Client: How can a small helical binder cover a greasy patch of leucine, isoleucine and phenylalanine while also accommodating the charged side chains around it? That is the problem posed by my target, a DUF1456 family protein from Cronobacter.

Target sequence: MDNAQLTVNLKLIASALKLTRHDLVEIVREGGMEISSTHADKWLRAKGATKIATGNSADYGAHINRTETIKDDEFRALCIGLKPWLDKLSAEK

Starting minibinder: MSLKEQEKAVEELVKDLKKMSKKELMDEVEYLVNTKFSGFSDELKVIMGSVFKMEIKLVPEDDEKELNEALDDQLDTIKKVLKRVKKLKNQ

In silico complex, binder last:
Amino acid sequence: MDNAQLTVNLKLIASALKLTRHDLVEIVREGGMEISSTHADKWLRAKGATKIATGNSADYGAHINRTETIKDDEFRALCIGLKPWLDKLSAEK
Amino acid sequence: MSLKEQEKAVEELVKDLKKMSKKELMDEVEYLVNTKFSGFSDELKVIMGSVFKMEIKLVPEDDEKELNEALDDQLDTIKKVLKRVKKLKNQ
């Protein structure tokens, strides 16, 4: 499965479980990997999320790619970390 | 479909998955999840398929004991996902 499909799957998982970018950092950490919350947020952004500067400056018309795809090792860490993360939620209630 | 019915359906799926080799699982698990669980949401089907495939990749070929242990761990993970999703829908 390529990284674009993994990212679609990540978005569906996050939607079903209502995961924030901070939840994703914690889950991936439970799976043995450290990432920033900004990196996790880039996974969740819409594909092609860019901003085109408007107004009088032509230099601000450049597209900025503000997304990331999830890599195989990152997705594996997410899947591994789900169980212990969910266990911690169950213990609080 | 109630949480208990969902958990039983996943338990039955795991019994069927344990009859398969690693090669068969890597080729077929997404198909089986999608066809056997028409009553589950698309998001839950993706979670189940992704969880079942990812850990199976690490199991050595033809190690049935390790494969069965991985499937049991994945079943437990899926049950916890189902409980969380049910709780979120009730909020």

Consultant: The design lays helices 3 and 4 against a mostly helical site. Every structure and binding effect here is a computational prediction, with no experimental measurement behind it. Each round compares one binder mutation with the current lead, the best design so far.

Client: Does D76Q improve binding, or is it a liability?

Consultant: Neither; it's predicted to be neutral, so the starting design stays. On helix 4, the binder's D76 forms a salt bridge with target K83. Glutamine still touches that lysine but gives up the charge pairing, which suggests this bridge is dispensable.

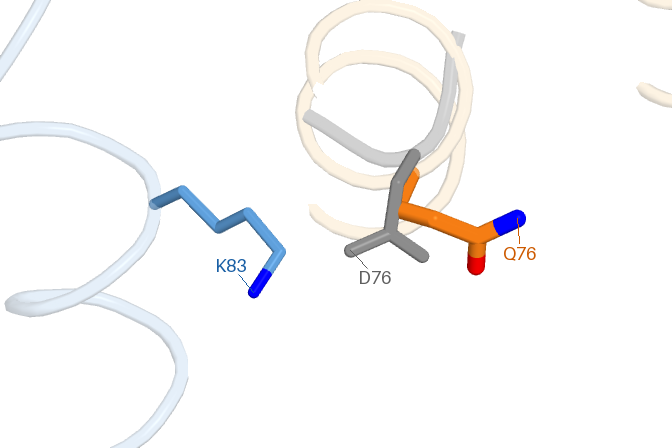
D76Q beside target K83, with the old side chain in gray, the new one in orange and the target in blue. Here and below, any dashes link polar atoms that lie close in one sampled model; a bond that most other predictions lack is treated as absent in the text.

Client: Is the K87Q variant a stronger or weaker binder than the current lead?

Consultant: Neither; it's modelled as about on par. This helix 4 position loses its contact with target K93. Elsewhere, binder D73 gains a salt bridge to target K83 and binder V85 meets target A16, without a net benefit.

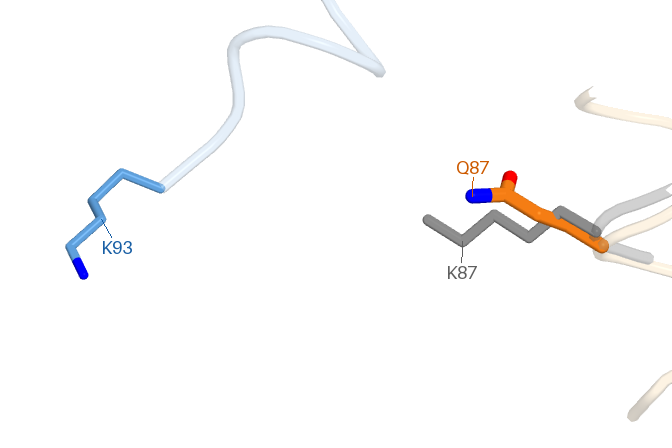
K87Q with target K93.

Client: True or false: relative to the current lead, E43W would favor binding.

Consultant: False; it's predicted to disfavor binding. On helix 3, glutamate lies against target L12 and A16, whereas tryptophan keeps only A16. The rigid ring probably fits this spot less well than a flexible chain.

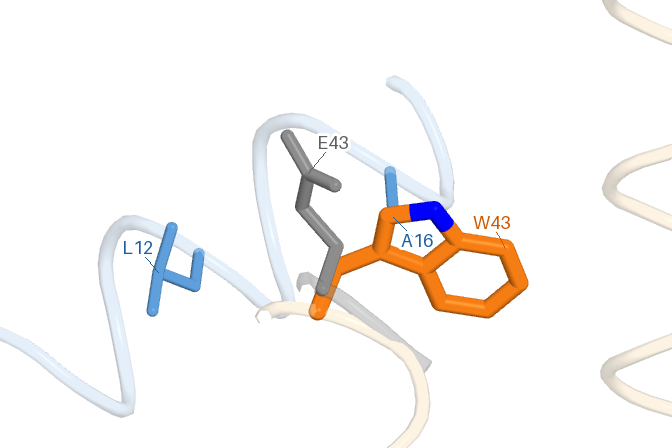
E43W with target L12 and A16.

Client: Does E55I compromise recognition of the target?

Consultant: No, predicted recognition is essentially unaffected. This helix 3 glutamate only grazes target I80, and isoleucine only grazes target C79. Binder S50 and V85 pick up target N9 and A16, respectively, but the lead stays as it is.

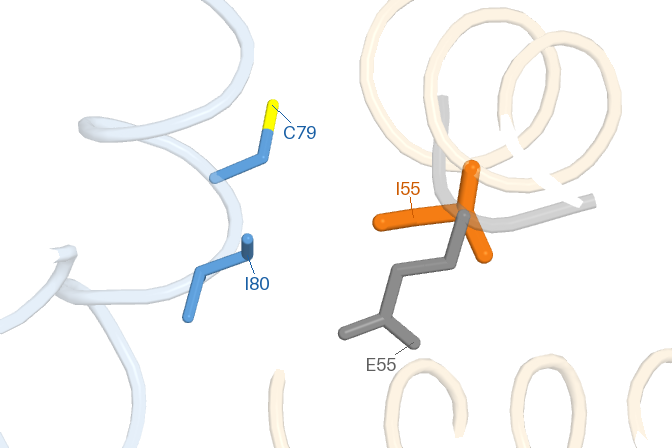
E55I with target C79 and I80.

Client: Does E43Q improve binding, or is it a liability?

Consultant: Neither; the computed effect is neutral. Glutamine keeps target A16 and trades the L12 contact for a hydrogen bond to target S15, while binder V85 also reaches A16. Taken with the tryptophan result, this suggests shape matters more here than charge.

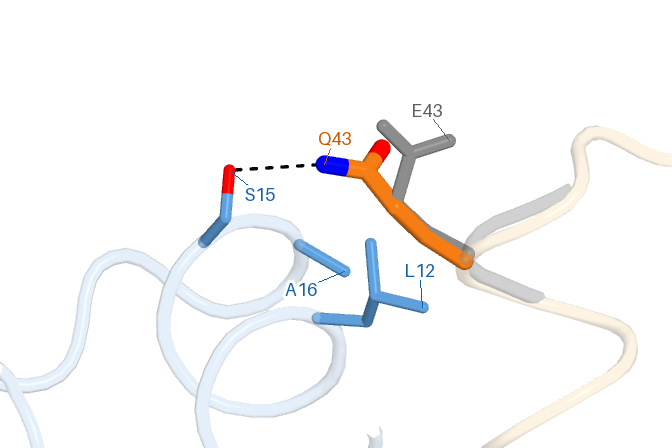
E43Q with target L12, S15 and A16.

Client: Is the G49I variant stronger or weaker than the current lead?

Consultant: Far stronger in the predictions, and it becomes the lead. Neither residue at this helix 3 position makes a lasting target contact. Binder D73 gains a salt bridge to target K83, but that also appears with K87Q to no advantage. Replacing flexible glycine may instead steady the helix or fill space within the binder.

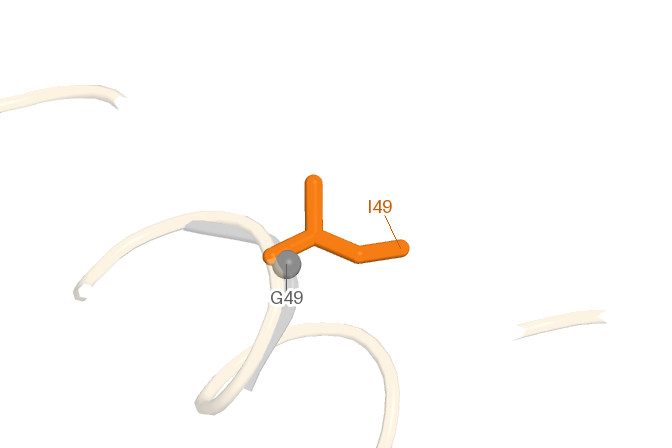
G49I, with no target residue near enough to be drawn.

Client: True or false: added to G49I, D73P would favor binding.

Consultant: False; it's expected to disfavor binding. Proline touches target K83 but cannot keep aspartate's salt bridge, and it may distort helix 4. Although binder I47 gains target L17, binder M54 loses target F75, and binder K57 loses its bridge to target D72.

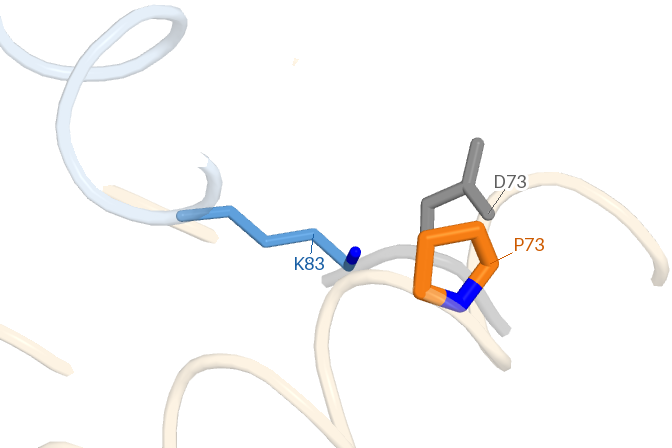
D73P with target K83.

Client: Does V46F compromise recognition?

Consultant: Yes, predicted recognition is severely compromised. Both side chains reach from helix 3 to target N9 and L12, but with phenylalanine, binder E43 loses its own contact with L12. The ring is probably too bulky for a space that suits valine.

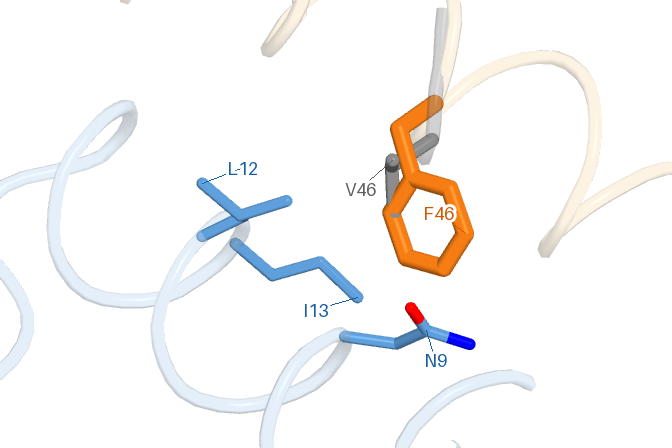
V46F with target N9, L12 and I13.

Client: Does R84P improve binding, or is it a liability?

Consultant: It's a major predicted liability. Arginine's long side chain rests against target L17, L86 and L89, while the proline variant cannot be placed reliably on the target. Proline lacks both that reach and a backbone amide hydrogen, so it may disrupt the packing and helix 4 together.

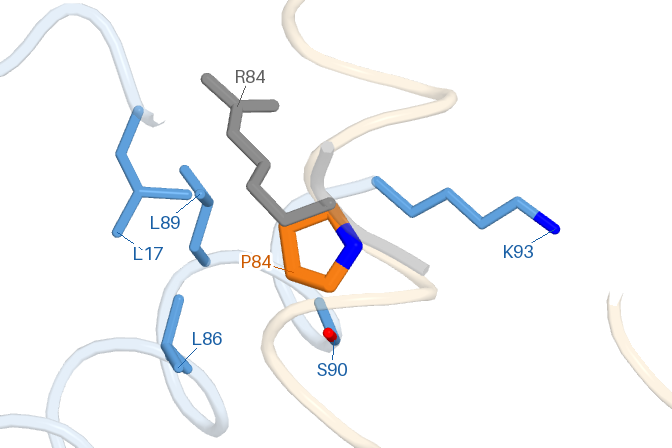
R84P with target L17, L86, L89, S90 and K93.

Client: Is the V81W variant a stronger or weaker binder?

Consultant: Much weaker, by prediction. This helix 4 valine only brushes target L17 and L86, yet tryptophan leaves the binding arrangement uncertain. A plausible reading is that light contact does not mean there is room for a large ring.

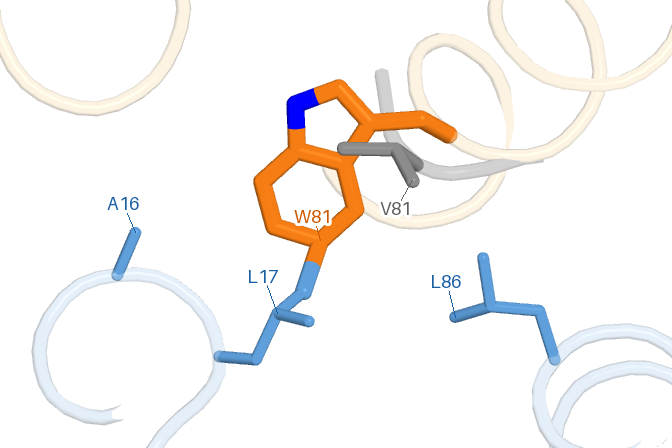
V81W with target A16, L17 and L86.

Client: True or false: L88V would favor binding.

Consultant: False; modelled binding is weaker. Leucine on helix 4 spans target L17 and K18, but valine keeps only K18, probably because it is shorter. The bridge from binder K57 to target D72 also goes. Binder R84 gains a hydrogen bond to the backbone of target L17, and binder D73 settles against target K83, but these don't compensate.

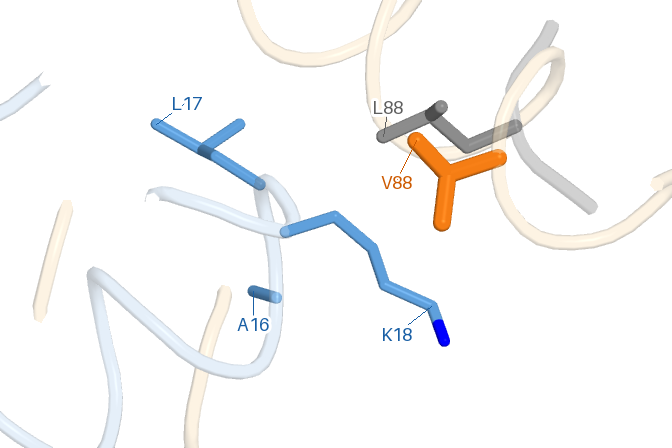
L88V with target A16, L17 and K18.

Client: Does L58Y compromise recognition?

Consultant: No, computed recognition is about the same. At this binder loop position, tyrosine preserves leucine's contact with target R76 and adds a hydrogen bond to target D72. That bond may merely replace one with water. The lead still carries only G49I.

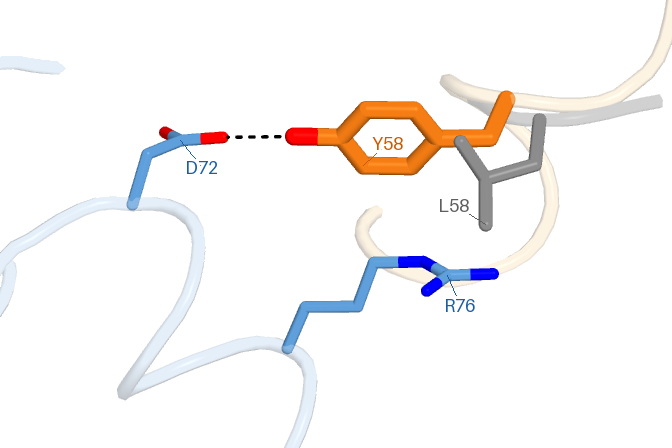
L58Y with target D72 and R76.

Client: Does L25V improve binding, or is it a liability?

Consultant: It improves predicted binding and joins the lead. The position is on helix 2, where neither leucine nor valine consistently touches the target, so contacts don't explain the gain. The smaller side chain might adjust how the binder's helices fit together.

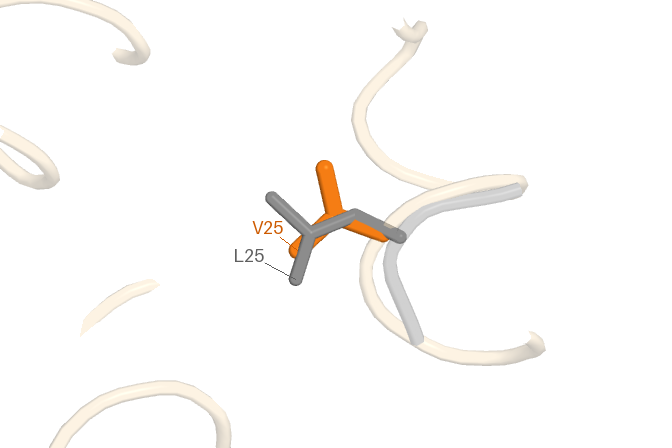
L25V, with no target residue close enough to show.

Client: Is the T77D variant stronger or weaker than the current lead, G49I+L25V?

Consultant: Far weaker, as modelled. Both threonine and aspartate on helix 4 touch target K83, but the new charge forms no salt bridge with it. With target C79, L82 and L86 nearby, the likely cost is a carboxylate stranded in largely nonpolar surroundings.

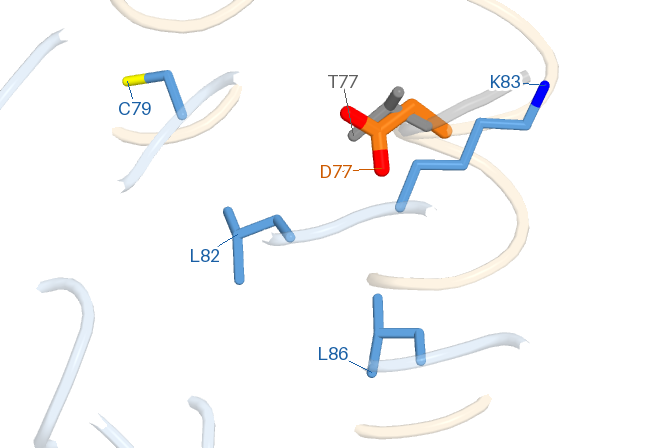
T77D with target C79, L82, K83 and L86.

Client: True or false: K80L would favor binding.

Consultant: False; predicted binding is about unchanged, so lysine stays. Leucine on helix 4 keeps the contacts with target K83 and L86 but loses target D87, salt bridge included. The hydrocarbon part of lysine may be doing much of the work.

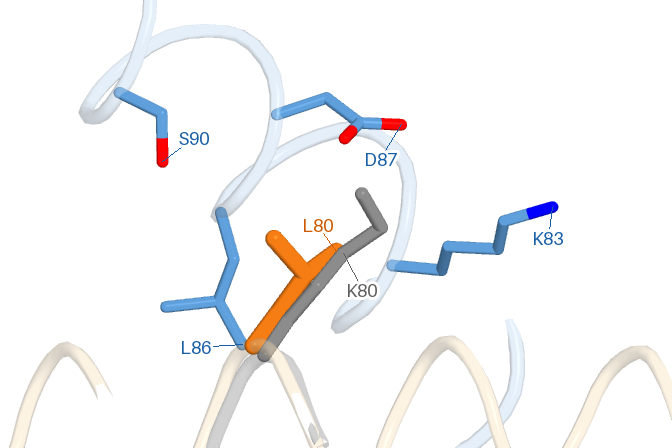
K80L with target K83, L86, D87 and S90.

Client: Does M54Q compromise recognition?

Consultant: No, recognition is expected to be unaffected, and the lead keeps methionine. Both residues reach from helix 3 to target F75, R76 and C79. Their similar length and flexibility seem to count for more than their different polarity.

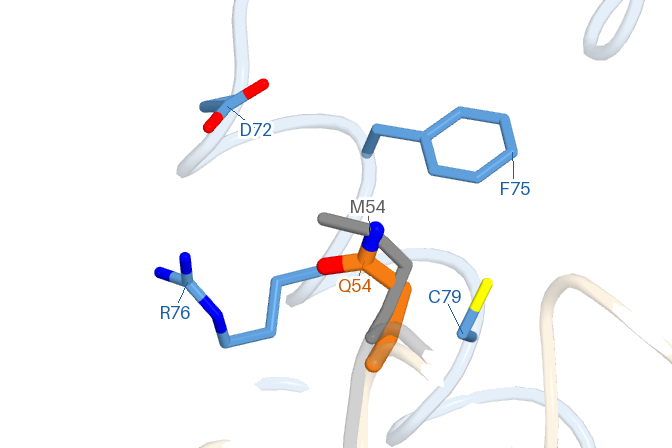
M54Q with target D72, F75, R76 and C79.

Client: Does E55G improve binding, or is it a liability?

Consultant: It improves computed binding and is carried forward. In the current lead, this glutamate has no persistent target contact, and glycine only skims target I80, so contacts explain little. Isoleucine also removes the charge, yet is neutral in the starting design. Small size or backbone freedom may therefore matter, though the two rounds begin from different leads.

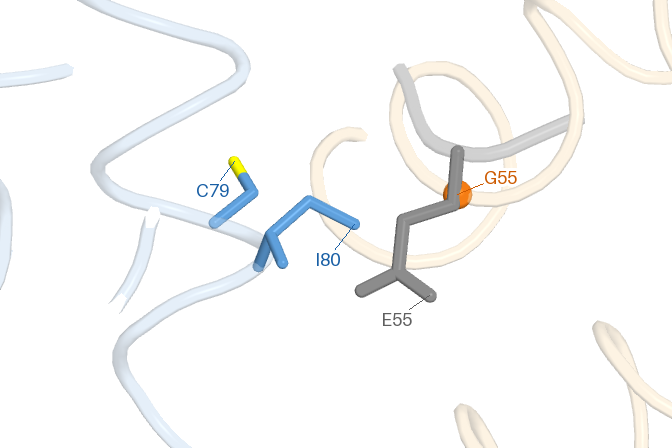
E55G with target C79 and I80.

Client: Which design is best overall?

Consultant: L25V+G49I+E55G, which is predicted to bind far better than the start and has a confidently modelled interface.

Its sequence is: MSLKEQEKAVEELVKDLKKMSKKEVMDEVEYLVNTKFSGFSDELKVIMISVFKMGIKLVPEDDEKELNEALDDQLDTIKKVLKRVKKLKNQ

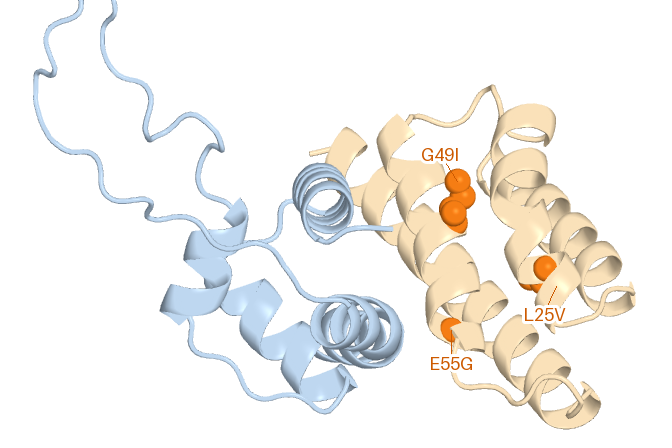
The whole final complex, with the target in pale blue, the binder in pale orange and the side chains that differ from the start as orange spheres.

Client: So what does this target want from a binder?

Consultant: The predictions favor two helices with closely fitted side chains. From helix 3, binder E43, V46 and I47 cover target N9, L12, I13 and A16, while binder S50, M54 and the loop residue L58 cover target F75, R76 and C79. Binder position 46 suits a compact side chain, and positions 43 and 54 suit flexible ones, glutamine included.

On helix 4, the predictions favor uncharged threonine at 77, small valine at 81, and enough reach at 80, 84 and 88 to meet the target's leucines. Salt bridges link binder K57 to target D72, binder D73 and D76 to target K83, and binder K80 to target D87, though those from D76 and K80 each appear expendable.

The predicted gains come from binder V25, I49 and G55, which have little or no target contact, so the supporting fold probably matters too. The predictions argue against large rings at binder positions 43, 46 and 81, proline at 73 or 84, aspartate at 77, and a shorter side chain at 88.